User: The target is the putative transcriptional regulator YafY from Nocardioidaceae, possibly just one domain: MDVVVNEARLNRTVLLTARESDGSTETREVEPYSIRPGAAGKPDRLFAYCLQRASIRSWHLVNLISAEATGNPFEPRWAVEL

The starting antibody Fv is: VH: EVQLVESGGGLVQPGRSLRLSCAASGFTFSKHEMHWVRQVPGKGLEWVSGINGKGSITGYVKSVKGRFTISRDNAKNSLYLQMNSLRAEDTALYYCVKMGPSPESLLESESWGQGTLVTVSS VL: DIQMTQSPSTLSASVGDRVTITCRASQSVDDFLAWYQQKPGKAPKFLIYKASTLNRGTPSRFSGSGDGTEFSLTISSLQPDDFATYYCLEPVNAPLTFGQGTKVEIK

Predicted complex (target, then binder):
């Protein structure tokens, strides 16, 4: 999480590796924006724009495996609240 | 209270231009995505264009890309849609729409204007 | 682009009925799904966001469910004020995509 927060504050993308619901592991380049509490009893969620899907997505924090800095800048679509 | 007031609609011939305006009040305009959504009378809703709070990122539905330009003036709390090379299929009621300030939130019930009618006909 | 498909296109019902409208997305939208109500001559009104969260002012007889690609809007006991057209929307990813609408009619 430190990488995600630090890079997002610099408006840089992150390579995010996470476990998907089907058990697979996927890595995606993302623009990180916020972490929000889940619905009652659900894990906290990271909200980020996925460049491969060209869409906003969310990930339960418990499913995040790793994050790597890319050095690639992004223009924020929304305020970065990290 | 949030208010969105559209203007600039009217009857025009194909190939001509119109500029729509939306005057916004009751919220911090620069923090919110703004959108244009149109509705052909008796038909469903179609998203036309959107712009982020800064005005630095825009998007368009395929049928208007290259012809329409969305812009905003945050100092005047105003949203614009420049519509060039108008076609008959652009005939619709055009709504100004305020979105919430973050991707996890939706706009409140007072986030749509009343619409301005654009009619493109010979 | 994401396509949103609503069913049914038209639903006839009586006051007091339980009605359910469905919306299917062509690809997963997680829980990023909103429901709108529109009456003739009026702008659309937000009812529900994040698939199941009622907007402020939405009567408790409205509920939403779903995640991923299949969503529903349920009215537990239909009231005269509920005869309208309902749209689903994926509201955060451009291009924003509305369902084609479901008209709920009396009888």
């Amino acid at each position: 999480m430190d990488v995600v927060v630090n890079e997002a504050r610099l408006n840089r993308t992150v390579l995010l590796t996470a476990r998907e619901s089907d058990g697979s592991t996927e890595t995606r380049e993302v623009e990180p924006y916020s972490i929000r509490p889940g619905a009652a009893g659900k894990p906290d969620r990271l909200f980020a724009y996925c460049l491969q899907r060209a869409s906003i997505r969310s990930w339960h924090l418990v499913n995040l495996i790793s994050a790597e800095a890319t050095g690639n800048p992004f223009e924020p679509r929304w305020a970065v609240e990290l | 209270e949030v208010q969105l007031v559209e203007s600039g609609g009217g009857l025009v011939q194909p190939g001509r231009s119109l500029r729509l305006s939306c005057a916004a009040s009751g919220f911090t305009f620069s923090k919110h995505e703004m959108h244009w959504v149109r509705q052909v009378p008796g038909k469903g809703l179609e998203w036309v264009s959107g712009i982020n709070g800064k005005g630095s990122i825009t998007g368009y539905v395929k049928s208007v890309k290259g012809r329409f330009t969305i812009s905003r003036d945050n100092a005047k709390n105003s949203l614009y849609l420049q519509m060039n090379s108008l076609r008959a299929e652009d005939t619709a009621l055009y709504y100004c729409v305020k979105m919430g300030p973050s991707p996890e939130s939706l706009l409140e019930s007072e986030s749509w204007g009343q619409g301005t009618l654009v009619t493109v006909s010979s | 682009d994401i396509q949103m498909t609503q069913s049914p296109s038209t639903l006839s019902a009586s006051v007091g009925d339980r009605v359910t409208i469905t919306c299917r997305a062509s690809q997963s939208v997680d829980d990023f799904l909103a429901w709108y109500q529109q009456k003739p001559g009026k702008a659309p009104k937000f009812l529900i966001y994040k698939a199941s969260t009622l907007n402020r002012g939405t009567p408790s007889r409205f509920s939403g469910s779903g995640d991923g690609t299949e969503f529903s809007l349920t009215i537990s006991s239909l009231q005269p004020d509920d005869f309208a057209t309902y749209y689903c929307l994926e509201p955060v990813n451009a291009p924003l995509t509305f369902g084609q609408g479901t008209k709920v009619e009396i009888k």

Where is the site?

Expert: It spans target strands carrying S34, R36, R45, F47 and S55 to S58, plus loop residues including E75 to A79 and E81. All structures are predicted, and every outcome reflects a computed interface score, unconfirmed by experiment. HC and LC mark the binder's heavy and light chains, each numbered sequentially. The starting design, our initial running best, has no reliable placement on the target.

User: What happens in the first step, with HC E104→D and LC V92→R?

Expert: Predicted affinity falls. The pair shortens an acid in CDR-H3 and adds a long cation to CDR-L3. Neither design docks convincingly, so contacts cannot explain the loss.

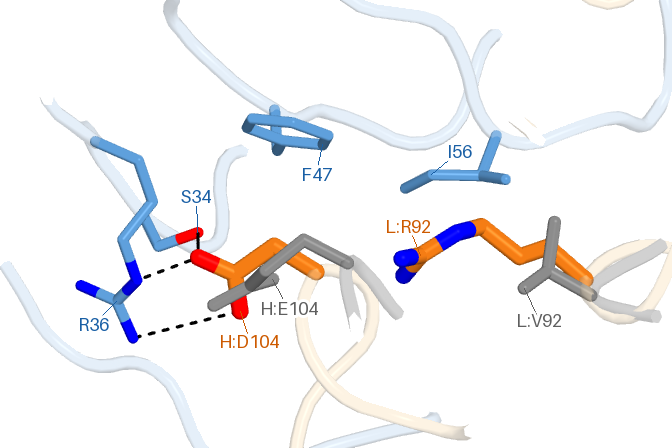
HC E104→D and LC V92→R with target S34, R36, F47 and I56; old side chains are gray, new ones orange and target residues blue. Each close-up shows one of several predicted models, with close polar atoms joined by dashes; the discussion ignores those that don't recur across predictions.

User: And LC D30→L?

Expert: It is inferior by the score. A hydrophobic side chain replaces a CDR-L1 acid, and the pose stays uncertain.

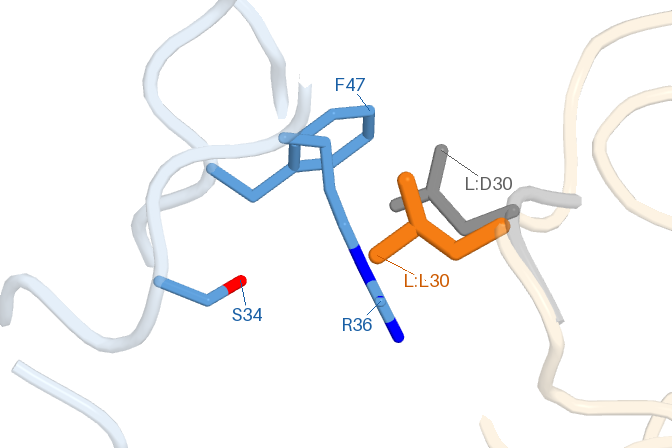
LC D30→L with target S34, R36 and F47, the old binder overlaid on the new pose.

User: What about HC I57→E and S102→E with LC S28→W and D30→T?

Expert: They come out behind in the prediction. CDR-H2 and CDR-H3 gain acids, while CDR-L1 loses one and gains a bulky ring. No dependable pose emerges.

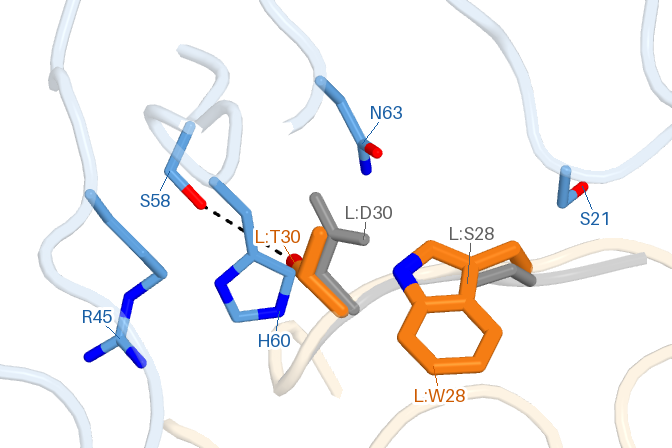
LC S28→W and D30→T with target R45, S58 and H60, the old binder overlaid on the new pose.

User: HC I57→T with LC F32→K?

Expert: This is expected to reduce affinity. Hydrophobic residues in CDR-H2 and CDR-L1 turn polar or charged, with placement still unresolved.

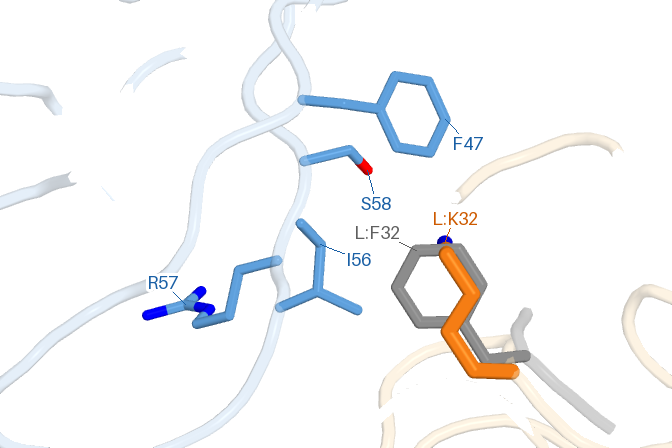
LC F32→K with target F47, I56, R57 and S58.

User: How about HC S56→Y with LC D31→S, F32→Y and V92→S?

Expert: Predicted affinity drops. Every new side chain bears a hydroxyl, but there is no trustworthy pose in which to look for hydrogen bonds.

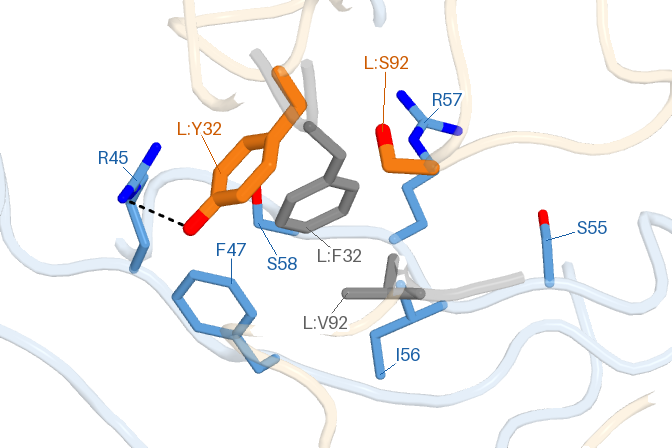
LC F32→Y and V92→S with target F47, S55, I56 and R57.

User: LC D30→R and V92→I?

Expert: The pair is inferior by the score. It reverses a CDR-L1 charge and enlarges a CDR-L3 hydrophobe, without settling the pose.

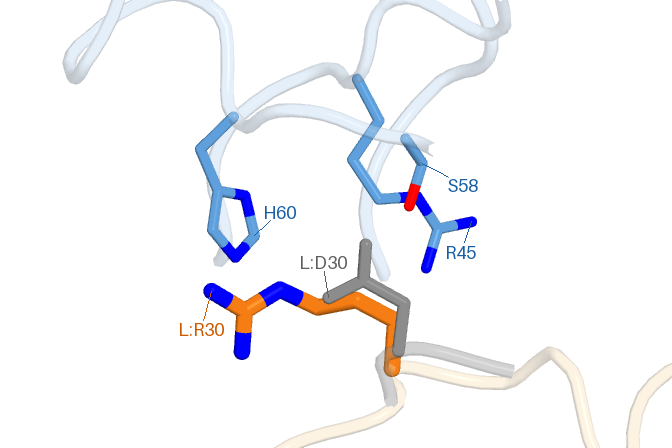
LC D30→R with target R45, S58 and H60, the old binder overlaid on the new pose.

User: What of HC S56→K and E104→S with LC F32→L and V92→D?

Expert: This step comes out behind in the prediction. Charges shift and an aromatic ring goes, but the docking is too doubtful to show what matters.

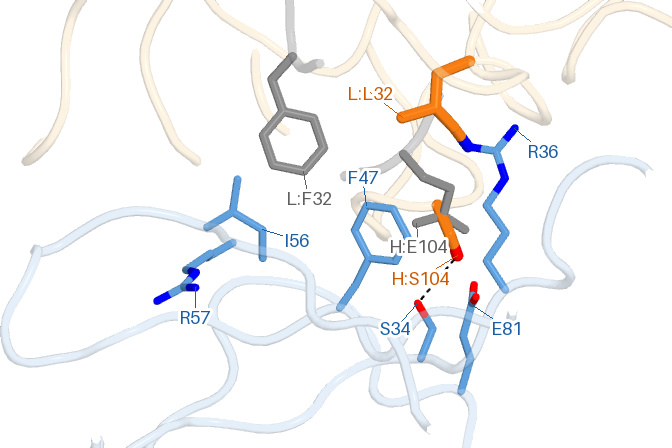
HC E104→S and LC F32→L with target S34, R36, F47 and I56.

User: And HC E104→G alone?

Expert: It is about level by the score, so the start remains the running best. The model does now place the binder, with the glycine grazing target S34 and R36.

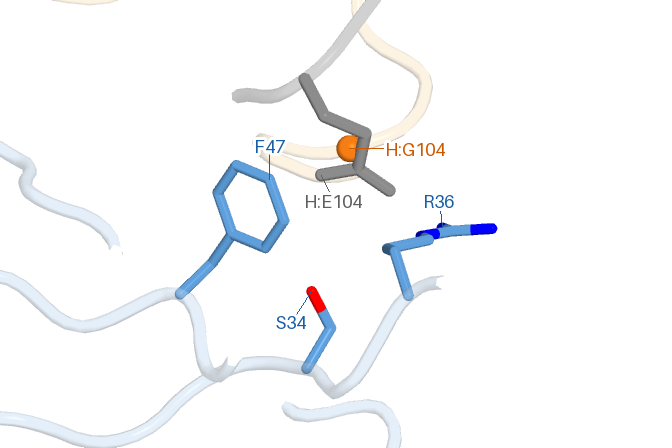
HC E104→G with target S34, R36 and F47.

User: LC S28→T, D30→N, V92→F and A94→V?

Expert: Together they are expected to reduce affinity. CDR-L1 loses a charge and CDR-L3 gains hydrophobic bulk, with no reliable contacts to interpret.

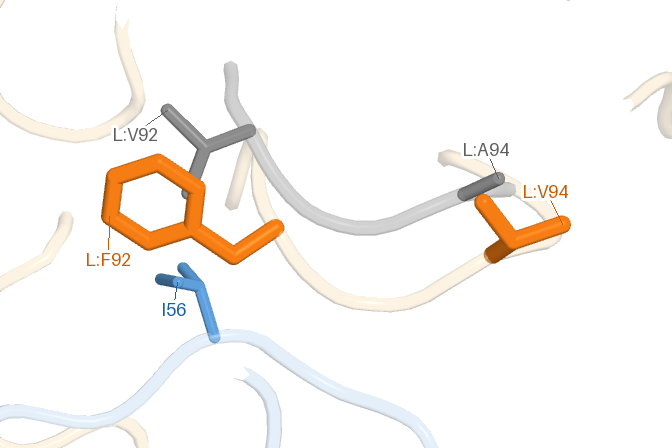
LC V92→F and A94→V with target I56.

User: HC E33→Y with LC S28→L, D31→K and F32→I?

Expert: Predicted affinity falls. Among these mutations, a CDR-H1 acid becomes aromatic and a CDR-L1 acid becomes basic. The uncertain pose leaves the cause open.

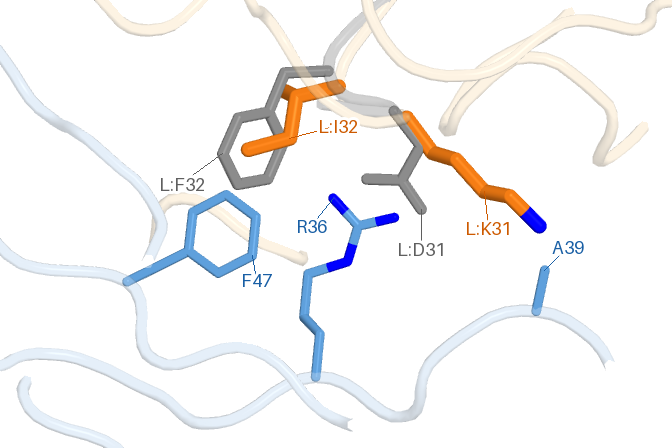
LC F32→I and D31→K with target R36, A39 and F47, the old binder overlaid on the new pose.

User: What about LC V92→T?

Expert: It comes out ahead in the prediction and becomes the running best. The binder takes a defined pose, with this CDR-L3 threonine against target S55. Threonine keeps valine's branched shape but swaps a methyl for a hydroxyl, which plausibly suits a polar neighbor. The earlier replacements here, including serine, all came with other mutations, so their individual effects are unknown.

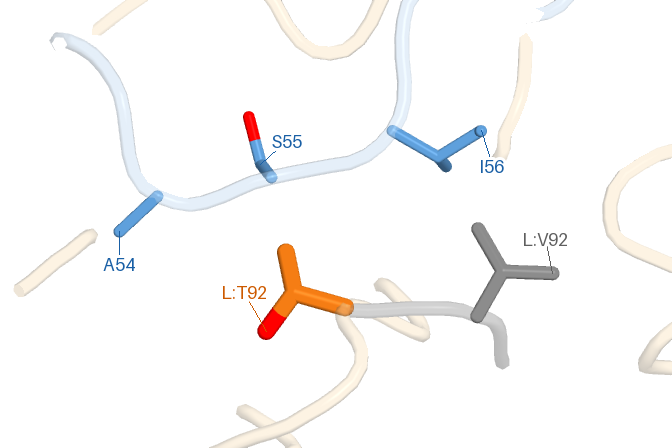
LC V92→T with target A54, S55 and I56.

User: And HC E104→G on this background?

Expert: It is inferior by the score and is dropped. In the running best, HC E104 hydrogen-bonds to target S34, forms a salt bridge with R36 and rests against R36 and F47, although it lies near the like-charged E81. With glycine, the pose becomes unreliable. The glutamate may help anchor this design, though the same mutation is roughly neutral in the starting one.

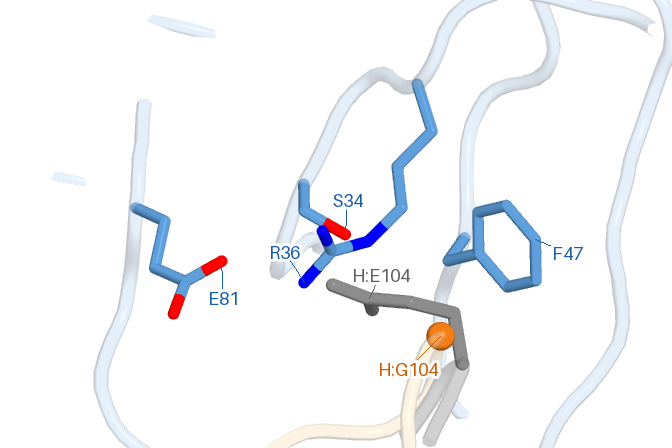
HC E104→G with target S34, R36, F47 and E81.

User: What about HC E33→M and E104→G with LC F32→M and N93→G?

Expert: Predicted affinity rises sharply, and all four enter the running best. HC 33 trades a hydrogen bond to target W78 for packing against R77 and W78; flexible, nonpolar methionine probably suits the arginine's stalk and the indole ring. HC G104 gives up the salt bridge to target R36, but avoids repelling E81 and hydrogen-bonds to S34 through its backbone.

Nearby, HC P101 and S102 gain hydrogen bonds to the backbone of target A79, and HC S102 settles against target E81, suggesting that glycine lets CDR-H3 reseat. LC M32 keeps the packing with target F47 and I56 but loses R57. At LC 93, faint contact shifts from target Y49, R77 and W78 to A54 and S55. No single mutation can take the credit.

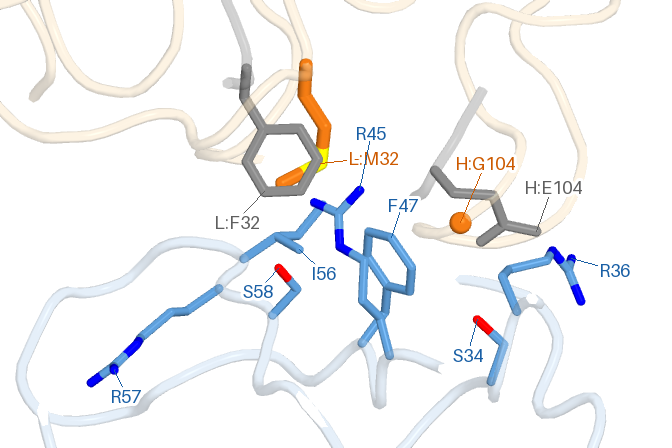
HC E104→G and LC F32→M with target S34, R36, F47 and I56.

User: HC S105→N and L106→Y with LC D31→L and M32→F?

Expert: They come out far behind in the prediction, so the running best stands. HC N105 lies against target R36 without serine's hydrogen bond. HC Y106 loses leucine's packing with target W78 and only brushes P37. Uncharged LC L31 cannot keep the salt bridge to target R45, while LC F32 regains contact with target R57.

Elsewhere, hydrogen bonds vanish between HC S102 and target A79, LC Q27 and target S55, and LC T92 and target I56. HC S102 now bonds to target E81 and LC D30 pairs with target R45, apparently too little to compensate. The blame cannot be pinned on one mutation.

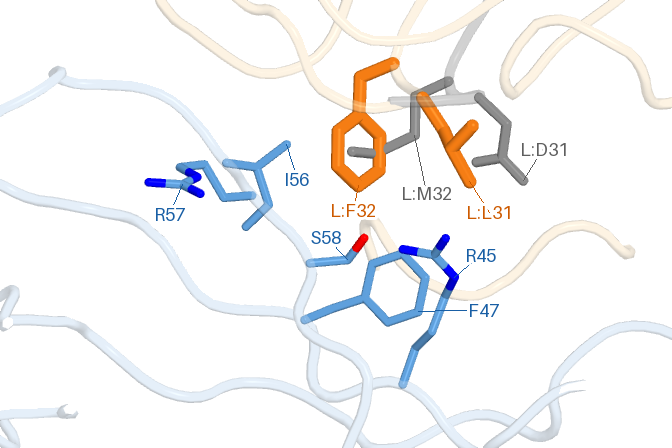
LC M32→F and D31→L with target R45, F47, I56 and R57.

User: How about LC A94→G and P95→R?

Expert: The pair is expected to enhance affinity and joins the running best. LC A94 packs against target W78, whereas glycine only skims it, and neither residue at LC 95 keeps a stable target contact. Contacts therefore do not explain the gain. Adding glycine and removing proline might let CDR-L3 relax into a more suitable shape.

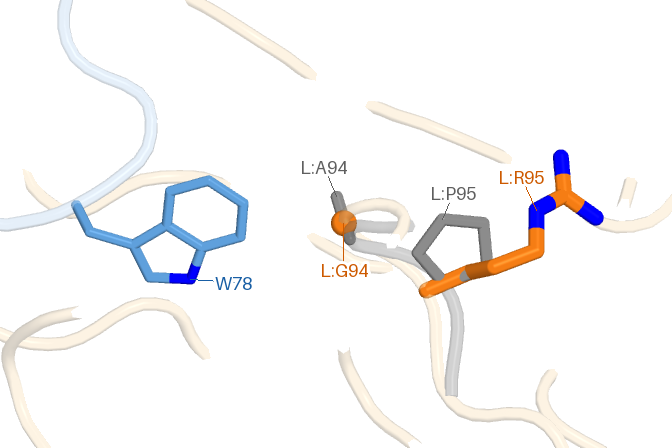
LC A94→G and P95→R with target W78.

User: And LC P91→R?

Expert: Predicted affinity falls, so proline stays. It lightly touches target I56 and W78, while arginine grazes only W78. HC S105 also loses its hydrogen bond to target R36, and HC L106 its packing with target W78. The long, charged side chain in CDR-L3 may disturb neighboring CDR-H3.

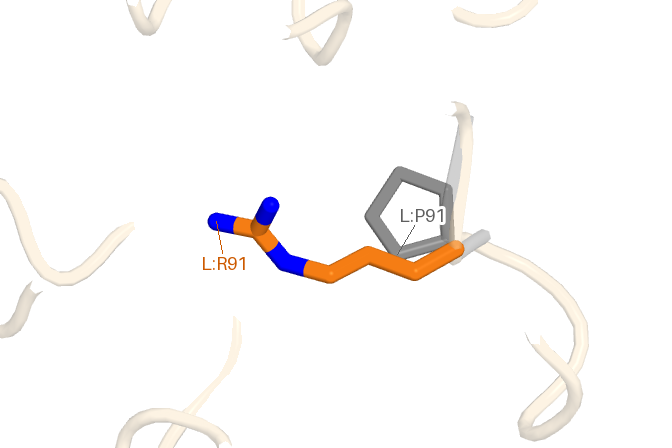
LC P91→R, with no target residue near enough to draw.

User: Which design is best overall?

Expert: The one carrying HC E33→M and E104→G with LC F32→M, V92→T, N93→G, A94→G and P95→R. It is far superior to the start by the score, and its interface is confidently predicted.

Its sequence is: VH: EVQLVESGGGLVQPGRSLRLSCAASGFTFSKHMMHWVRQVPGKGLEWVSGINGKGSITGYVKSVKGRFTISRDNAKNSLYLQMNSLRAEDTALYYCVKMGPSPGSLLESESWGQGTLVTVSS VL: DIQMTQSPSTLSASVGDRVTITCRASQSVDDMLAWYQQKPGKAPKFLIYKASTLNRGTPSRFSGSGDGTEFSLTISSLQPDDFATYYCLEPTGGRLTFGQGTKVEIK

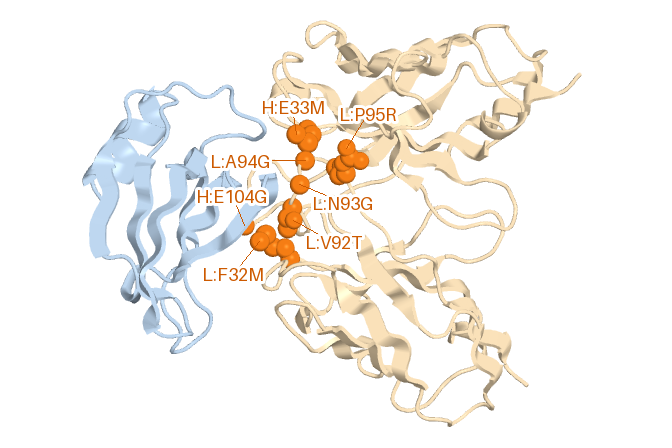
The whole final complex, with the target pale blue, the binder pale orange and side chains that differ from the start as orange spheres.

User: What does this target want from a binder?

Expert: The predictions favor nonpolar, nonaromatic side chains around target W78, supplied by HC M33, P103 and L106. They also favor packing against target I56 by LC M32, which covers target F47 too, and by the small, branched LC T92. Backbone hydrogen bonds tie LC T92 to target I56, HC P101 to target A79 and HC P103 to target S34.

Around that core, they favor complementary charges, with LC D31 facing target R45 and HC K54 facing target E75. Short polar side chains add hydrogen bonds: HC N52, S56, S102 and S105 to target P76, E75, A79 and R36 respectively, and LC D30 to target S58. Most of these roles are not tested singly.

The predictions disfavor leucine at LC 30, arginine at LC 91, and replacing HC S105, HC L106, LC D31 and LC M32 together. Glycine at HC 104 is favored only alongside its companion mutations, so judge it in the context of the surrounding loops.